Designing a nanobody against an exposed face of a MoaD/ThiS family protein

The site on this actinomycete MoaD/ThiS family protein posed a problem of mixed chemistry. Its strands and loops presented tryptophan, phenylalanine, leucine and proline side chains among arginines, serines and acidic residues. A binder had to cover the nonpolar surface while accommodating polar groups that are costly to take out of water. All structures and binding effects described here were computed, and none was measured.

Target sequence: MRTSSVGRCGRISNVSTSSAQDQPVRGQVTLRFWAAAREATGLTEELVPVDGPVTLAVLVADALARHGDSERLRRVLDSCSVLIGDRPVASADPATVLVEPGESVEFLPPFAGG

Starting nanobody, 120 residues: ELQLVESGGGLVQAGGSLTVSCAASGDLSGVIDMGWSRQAPGKERELVAEIWRTGTTRYADTVKGRFTISRDNAKNTLYLQMNSLKPEDTAMYYCAALTYASADEVEEHWGQGTQVTVSG

A model of the two together, with the target as the first chain:
Amino acid sequence: MRTSSVGRCGRISNVSTSSAQDQPVRGQVTLRFWAAAREATGLTEELVPVDGPVTLAVLVADALARHGDSERLRRVLDSCSVLIGDRPVASADPATVLVEPGESVEFLPPFAGG
Amino acid sequence: ELQLVESGGGLVQAGGSLTVSCAASGDLSGVIDMGWSRQAPGKERELVAEIWRTGTTRYADTVKGRFTISRDNAKNTLYLQMNSLKPEDTAMYYCAALTYASADEVEEHWGQGTQVTVSG
């Protein structure tokens, strides 16, 4: 039996009582803050809903906006080494770096206090 | 516990070459990144070169083209080959590692350093 006969696929079609619920399943990106980044944000991690891939630049800009966009926080995040999953973001321009739903972004301290 | 021990420092003439080494021992399972930093008299410590677990490298602009970082995983040893040395490269050179110390902690580990002095 195909779900097409399920013109009732999922009770979504009659979810008037949960009308605030969006039907498309949205992905999430996990931001993890280590060391100075944890101190600056006050969080160990943050789940960010996304609708498809987003750039690292957007994730950072939005994080700054959520956490008070202080000069200290901006300086801390700009100095971080960044890891997406197991993939380091070495010399890449953050505007060109895509983060997929389900991935993690880790803000790690640099060496030499940088 | 992770331990880092540098060696190979010394006195070298300008234009010369030197390789410093960092032997790593202990629990290496959480290592994310390793590298070399240096501190010259009267200056702040600065990152010289790093190599991530994946093999990706990065260099300070002041050493690009002259220094090469490498890692021998069989020996758990990190190397910095320094060529075309200048008096400005005179510094204490420190090996460092960034590790996941636990599910919620990241730690930096540092060696005691090895002195490189470039004369001339």
């Amino acid at each position: 039996m195909r779900t097409s006969s399920v013109g009732r696929c999922g009770r979504i079609s009659n979810v008037s009582t949960s009308s605030a619920q969006d039907q498309p399943v949205r992905g999430q990106v996990t931001l993890r803050f280590w060391a100075a980044a944890r101190e600056a944000t006050g969080l160990t991690e943050e789940l960010v809903p996304v609708d498809g891939p987003v750039t690292l630049a957007v994730l950072v800009a939005d994080a700054l906006a959520r956490h008070g966009d202080s000069e200290r926080l901006r300086r801390v995040l700009d100095s971080c080494s960044v890891l997406i999953g197991d993939r380091p973001v070495a010399s890449a321009d953050p505007a060109t770096v895509l983060v997929e739903p389900g991935e993690s972004v880790e803000f790690l301290p640099p060496f030499a206090g940088g | 516990e992770l331990q880092l021990v540098e060696s190979g420092g010394g006195l070298v003439q300008a234009g010369g070459s030197l390789t410093v080494s960092c032997a790593a021992s202990g629990d290496l399972s959480g290592v994310i990144d390793m590298g070399w930093s240096r501190q010259a008299p009267g200056k702040e410590r600065e990152l010289v070169a790093e190599i991530w677990r994946t093999g990706t490298t990065r260099y300070a602009d002041t050493v690009k083209g002259r220094f090469t970082i490498s890692r021998d995983n069989a020996k758990n040893t990190l190397y910095l080959q320094m060529n075309s040395l200048k008096p400005e490269d005179t510094a204490m050179y420190y090996c460092a590692a960034l590790t996941y110390a636990s599910a919620d902690e990241v730690e930096e580990h540092w060696g005691q350093g090895t002195q490189v002095t470039v004369s001339g």

Residues are numbered sequentially along each chain, without an antibody numbering scheme. Each variant carried one mutation and was compared with the running best, initially the starting design.

Alanine 103 to isoleucine, in the binder's CDR3, gave what was predicted to be a worse binder. Ala103 had only grazed target Trp34, and with isoleucine the nanobody could not be placed reliably on the target. So slight a contact did not explain the loss, although a branched side chain may have strained the loop. Alanine was retained.

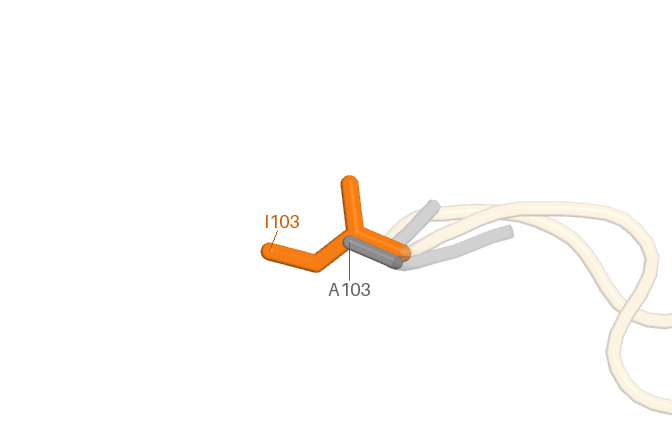
Alanine 103 to isoleucine laid onto the earlier design's pose, with the old side chain gray and the new one orange; target residues, blue in close-ups, are too distant to be drawn here. Each close-up shows one of several predicted models, with close polar atoms joined by dashes; the text goes by what most predictions agree on, which may be fewer bonds.

With threonine 54 to asparagine, in CDR2, predicted target engagement was greatly improved relative to the running best. Thr54 had rested against target Pro88, whereas Asn54 lay against target Asp86 and hydrogen-bonded to its backbone. The amide of asparagine extends farther than the hydroxyl of threonine, which probably let it reach the main chain of this target loop. The variant became the running best, and Asn54 was carried forward.

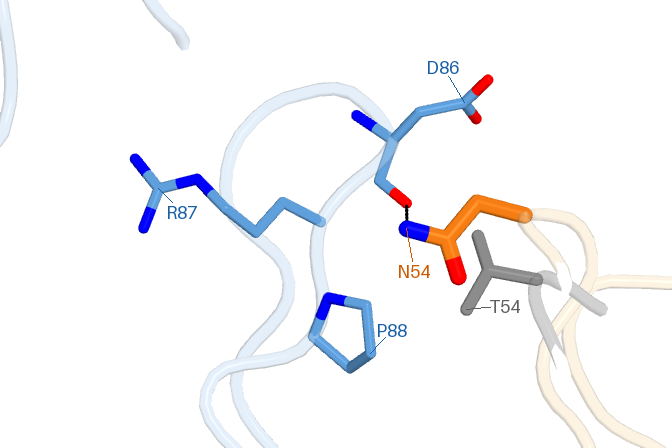
Threonine 54 to asparagine, with target Asp86, Arg87 and Pro88.

Introduced into CDR3, valine 106 to threonine was a large setback for predicted binding. Val106 had sat against target Trp34 and Pro109, and the variant had no dependable binding arrangement. Threonine has nearly the shape of valine but exchanges a methyl for a hydroxyl, so the likely cost was placing a polar group against nonpolar rings.

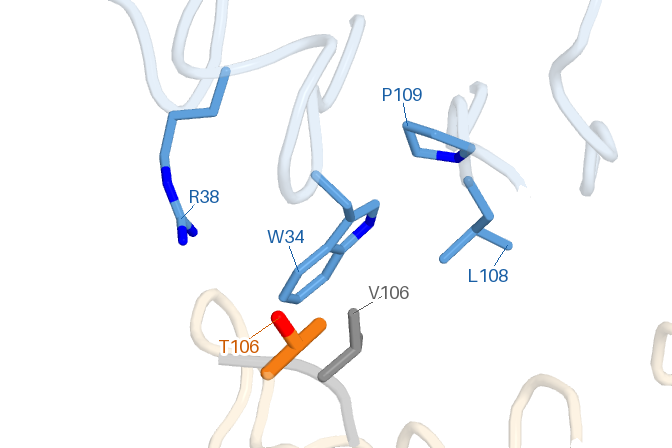
Valine 106 to threonine, with target Trp34, Arg38, Leu108 and Pro109.

In the model, tyrosine 100 to glutamate, in CDR3, appeared to leave the nanobody far worse at binding the target. Tyr100 had contacted target Trp34 and Glu106 and formed a hydrogen bond with the latter. With glutamate, the position of the binder became uncertain. The mutation removed an aromatic ring and probably brought a negative charge toward a target carboxylate.

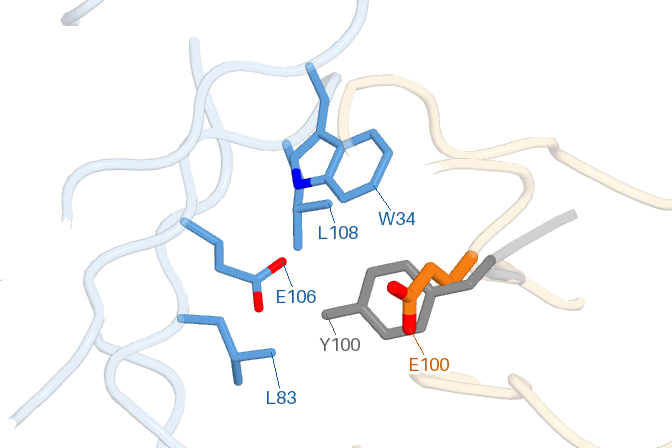
Tyrosine 100 to glutamate laid onto the earlier pose, with target Trp34, Leu83, Glu106 and Leu108.

Valine 106 to leucine, in CDR3, was probably a neutral change, as computed. Leu106 kept the contacts with target Trp34 and Pro109 and also reached Leu108, while binder Ile32 lost its own contact with that leucine. The position evidently had room for a larger hydrocarbon, but there was no net gain, and valine stayed.

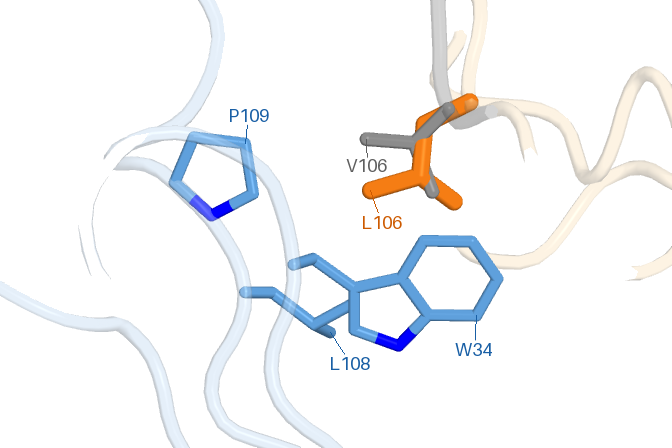
Valine 106 to leucine, with target Trp34, Leu108 and Pro109.

The modelled effect of alanine 103 to phenylalanine, in CDR3, was a sharp reduction in target engagement. The marginal contact of alanine with target Trp34 gave way to a complex that could not be predicted with confidence. Together with the isoleucine result, this suggested that the loop needed a small residue here, although the contacts did not show why.

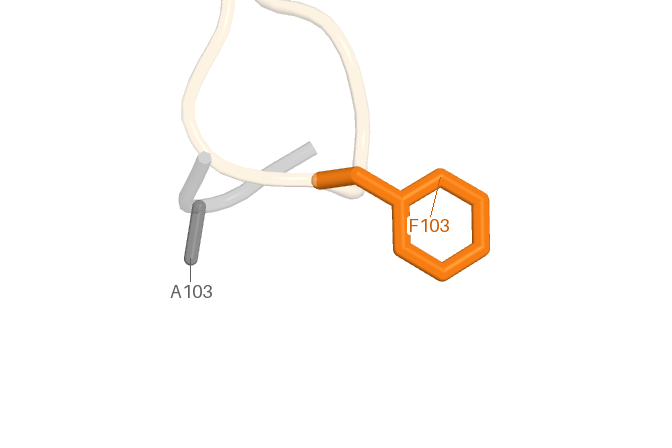
Alanine 103 to phenylalanine laid onto the earlier pose, with no target residue near enough to draw.

Placed in CDR1, isoleucine 32 to phenylalanine was a major setback for computed binding. Ile32 had leaned on target Leu108, and no reliable placement emerged for the variant. Both side chains are hydrophobic, so shape was the more likely problem: a broad, rigid ring may not have fitted the space occupied by a branched aliphatic chain.

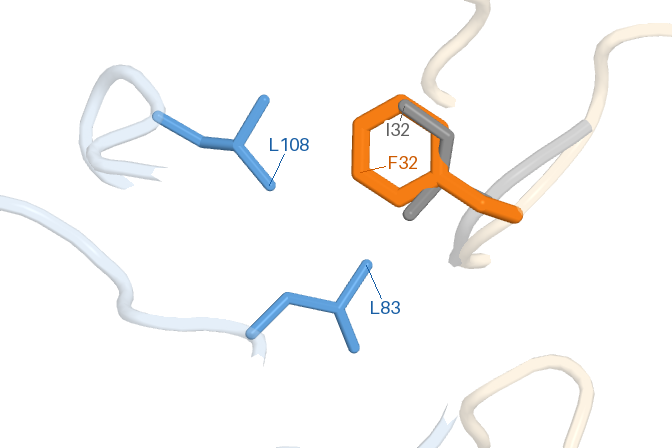
Isoleucine 32 to phenylalanine laid onto the earlier pose, with target Leu83 and Leu108.

In the prediction, aspartate 104 to lysine, in CDR3, left the nanobody much poorer at binding. Asp104 had hydrogen-bonded through its own backbone to target Arg38, and the lysine variant had no well-defined docking position. Lysine has the same backbone groups, so that bond alone did not explain the result. Reversing the charge near an arginine, or disturbing the loop's shape, could have been responsible.

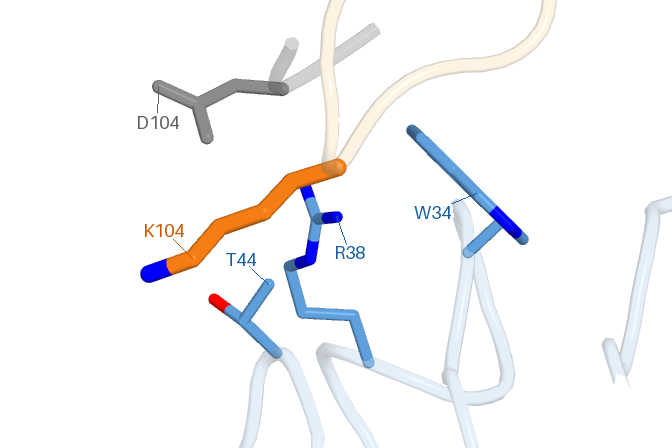
Aspartate 104 to lysine laid onto the earlier pose, with target Trp34, Arg38 and Thr44.

Methionine 34 to isoleucine, in the binder's CDR1, was expected to give a far worse binder. Met34 had only brushed target Phe111, yet the variant could not be positioned with any certainty. The direct contact was too slight to account for this. The residue at this position usually points into the nanobody core, so branching there may have shifted its neighbours at the interface.

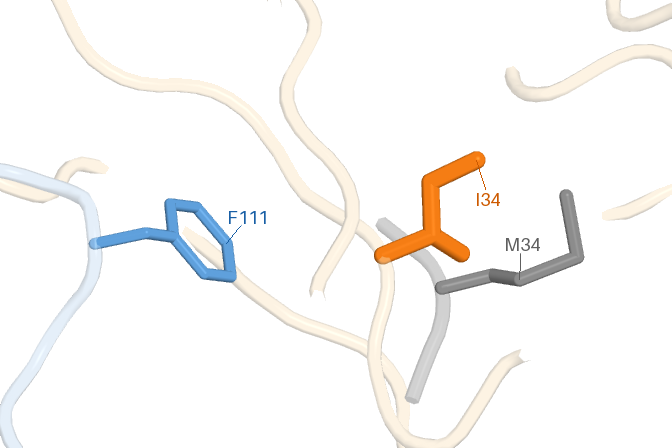
Methionine 34 to isoleucine, with target Phe111.

With tyrosine 100 to arginine, in CDR3, computed engagement fell far below that of the running best. In place of the tyrosine's contact with target Trp34 and hydrogen bond to Glu106, Arg100 formed a salt bridge with Glu106 but sat near the positive charge of target Arg32. Elsewhere, binder Ser37 gained a hydrogen bond to the backbone of target Phe111, and binder Arg58 gained one to target Ser81. Binder Asn54 gave up its hydrogen bond and packing with target Asp86 for a contact with Pro88, and binder Ile32 left target Leu108. The new interactions apparently did not compensate for the missing ring, the repulsion and the rearrangement.

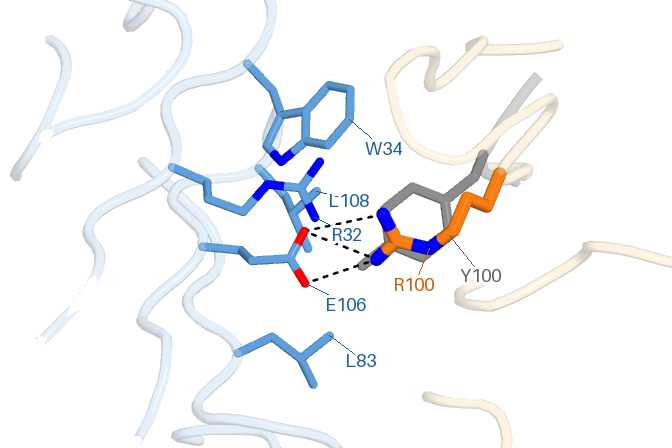
Tyrosine 100 to arginine, with target Arg32, Trp34, Leu83, Glu106 and Leu108.

Introduced into CDR3, aspartate 104 to glycine was a severe setback for modelled binding. Where the backbone of Asp104 had bonded to target Arg38, the variant offered no trustworthy interface to inspect. Glycine adds no positive charge, so repulsion could not be the whole explanation at this position. Loss of the carboxylate or a more flexible loop seemed plausible causes.

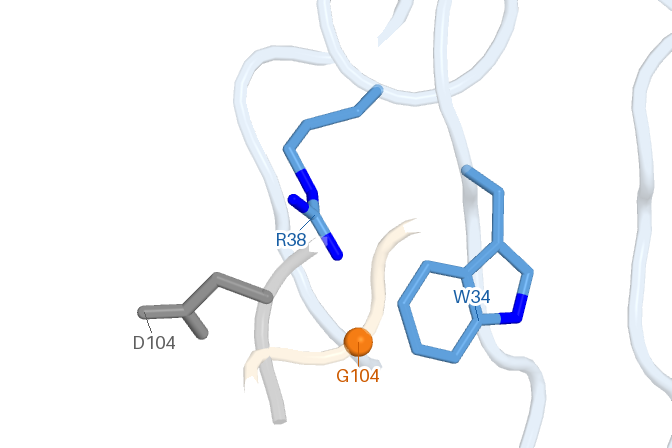
Aspartate 104 to glycine laid onto the earlier pose, with target Trp34 and Arg38.

In the model, valine 106 to isoleucine, in CDR3, appeared to leave the nanobody no better or worse at binding. Ile106 preserved the contacts with target Trp34 and Pro109 and added Leu108, as leucine had. Set beside the threonine result, this implied that nonpolar character mattered more here than exact size. Valine was again retained.

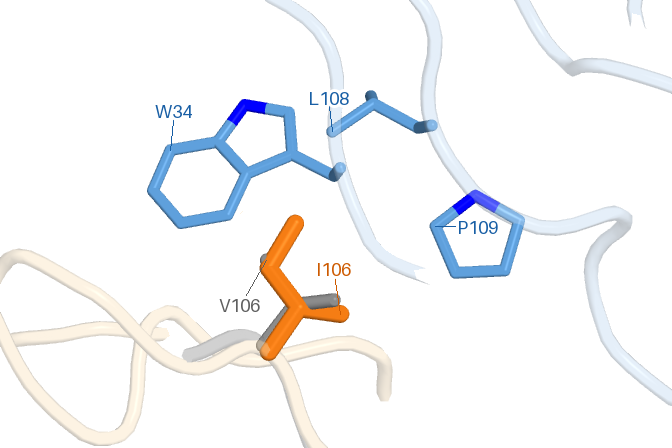
Valine 106 to isoleucine, with target Trp34, Leu108 and Pro109.

Tyrosine 100 to asparagine, in CDR3, was predicted to make a much weaker binder, and its placement on the target was unresolved. Asparagine can donate a hydrogen bond, but it was probably too short to reach target Glu106 as tyrosine had, and it offered no ring to set against target Trp34.

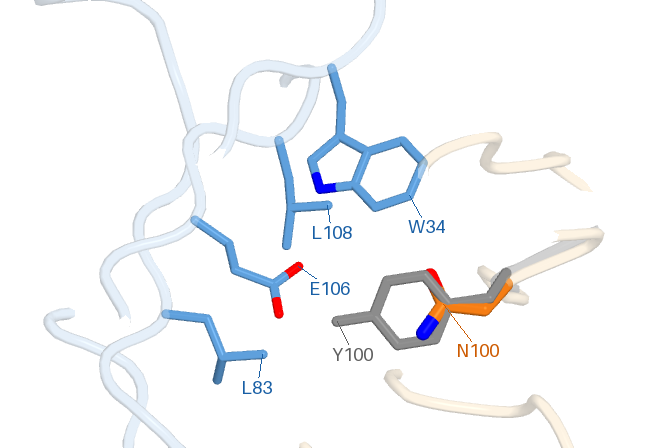
Tyrosine 100 to asparagine laid onto the earlier pose, with target Trp34, Leu83, Glu106 and Leu108.

The computed effect of aspartate 104 to isoleucine, in CDR3, was a large drop in engagement relative to the running best. No convincing complex remained in which to look for the backbone bond to target Arg38. Positive, flexible and hydrophobic replacements had now all fared badly, suggesting that aspartate itself contributed, through its charge or by shaping the loop.

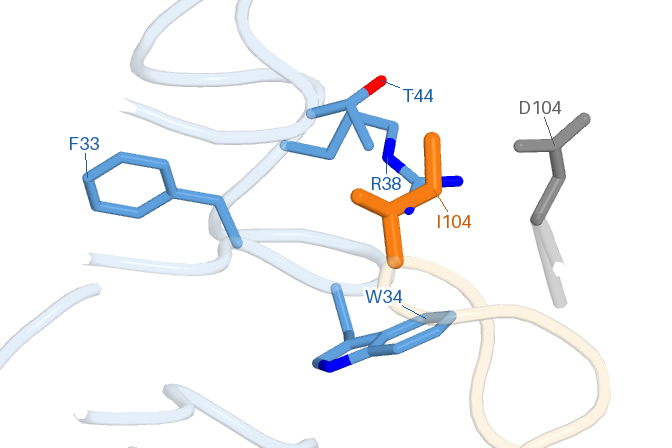
Aspartate 104 to isoleucine laid onto the earlier pose, with target Phe33, Trp34, Arg38 and Thr44.

At the base of CDR3, alanine 96 to valine was a heavy setback for predicted binding. Ala96 had lain directly against target Phe111, and with valine the binding geometry was uncertain. The small alanine probably left room for the target's ring, which the extra methyl groups would have crowded.

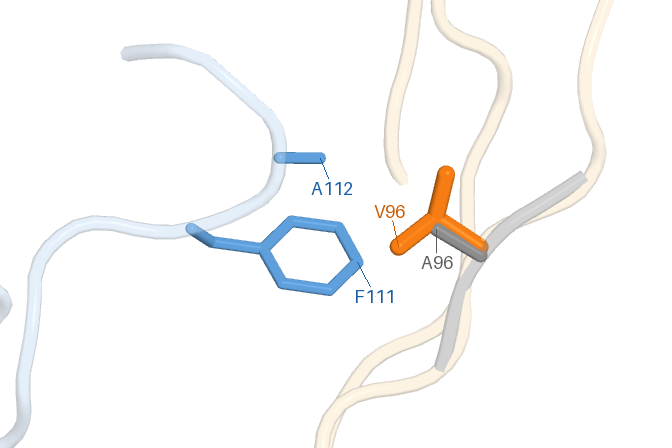
Alanine 96 to valine laid onto the earlier pose, with target Phe111 and Ala112.

As modelled, aspartate 33 to lysine, in CDR1, left the nanobody better at binding the target. Asp33 had contacted target Phe111, and Lys33 kept that contact while adding a hydrogen bond to target Ser81. Lysine plausibly suited the spot because its hydrocarbon stem can lie along a ring while its amine reaches a hydroxyl beyond.

Other contacts shifted as well and may have contributed. Binder Leu98 reached target Pro109, binder Trp110 met target Phe111, and the backbone of binder Ala103 hydrogen-bonded to target Arg32. Binder Asn54 lost its packing against target Asp86 but kept the hydrogen bond. This variant, carrying Lys33 and Asn54, became the running best.

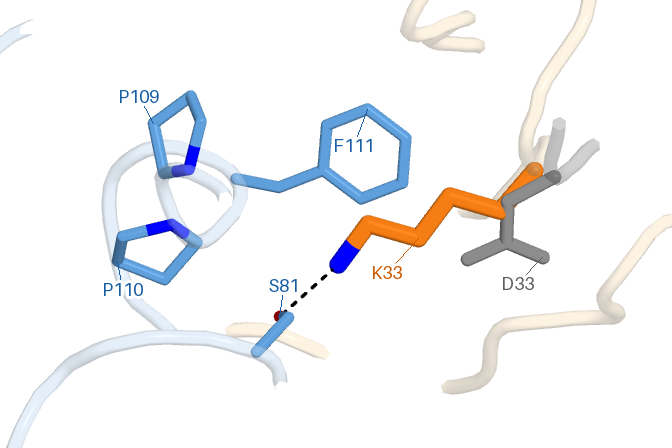
Aspartate 33 to lysine, with target Ser81, Pro109, Pro110 and Phe111.

Arginine 58 to serine, in CDR2, was predicted to be roughly neutral. Arg58 had touched target Ala90, whereas Ser58 made no lasting contact with the target, and binder Glu108 gained one with target Phe111. Either the arginine had contributed little or the new contact offset its loss. The running best kept Arg58.

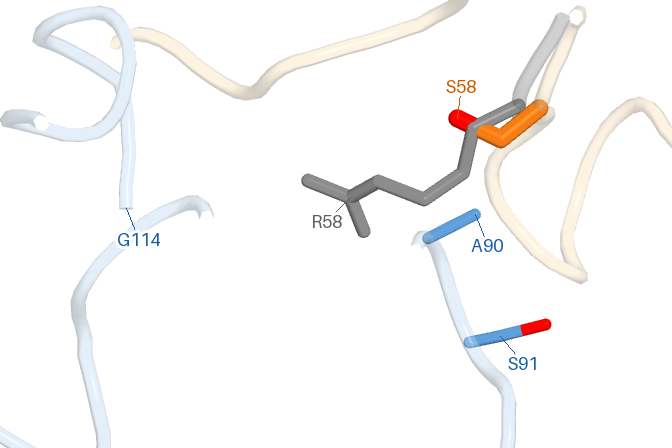
Arginine 58 to serine, with target Ala90, Ser91 and Gly114.

With tyrosine 100 to valine, in CDR3, predicted engagement was greatly reduced relative to the running best. Val100 had no persistent target contact, forfeiting both the packing against Trp34 and Glu106 and the hydrogen bond to Glu106. A short hydrophobic side chain apparently could not replace the reach, ring and hydroxyl of tyrosine.

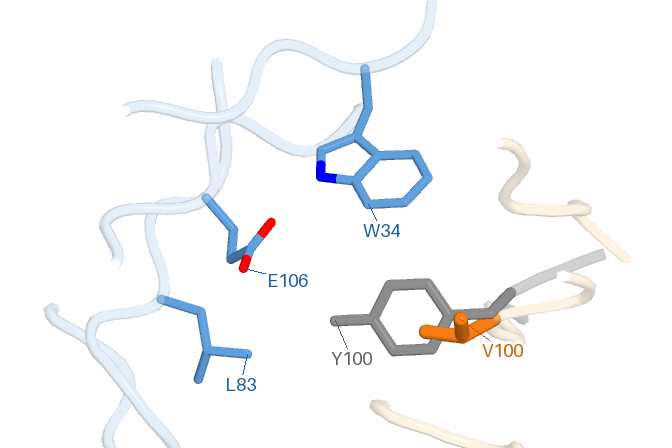
Tyrosine 100 to valine, with target Trp34, Leu83 and Glu106.

The best design overall combined threonine 54 to asparagine with aspartate 33 to lysine. It was predicted to bind far better than the starting nanobody, and its interface was modelled with confidence.

Final sequence: ELQLVESGGGLVQAGGSLTVSCAASGDLSGVIKMGWSRQAPGKERELVAEIWRNGTTRYADTVKGRFTISRDNAKNTLYLQMNSLKPEDTAMYYCAALTYASADEVEEHWGQGTQVTVSG

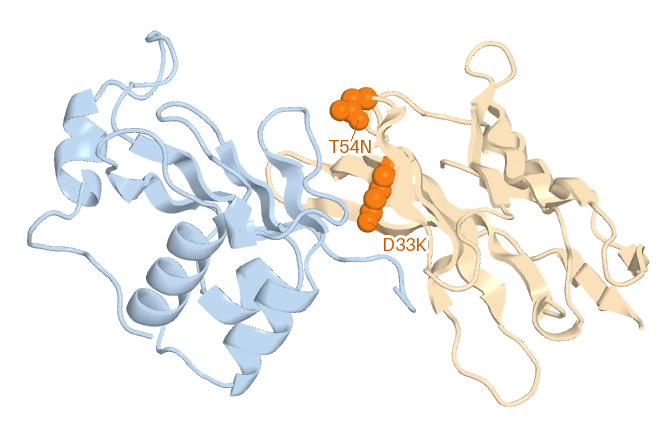
The whole final complex, with the target pale blue, the binder pale orange, and the mutated side chains Lys33 and Asn54 as orange spheres.

The predictions favored a binder that covered the target's nonpolar surface with closely fitted side chains. Target Phe111 was surrounded by binder Lys33, Leu47, Glu50, Ala96, Leu98 and Trp110, and target Leu108 by binder Ile32, Trp52 and Leu98. Trp52 also spanned target Ser81, Leu83 and Pro88, while binder Glu105 formed a salt bridge with target Arg38. Of these binder positions, only 32, 33 and 96 were varied, so the case for the others rested on modelled contacts alone.

Beside target Trp34, the predictions favored tyrosine at binder position 100, whose hydroxyl could also serve target Glu106, and valine, leucine or isoleucine at binder position 106. Near target Arg38 they favored aspartate at binder position 104. The gains came from polar side chains long enough to reach a hydrogen-bond partner: Asn54 for the backbone of target Asp86, and Lys33 for target Ser81. Binder position 58 tolerated either arginine or serine. The changes to avoid, by these predictions, were added bulk at Ala96 or Ala103, phenylalanine at Ile32, isoleucine at Met34, a polar group at Val106, and any of the tested replacements for Tyr100 or Asp104.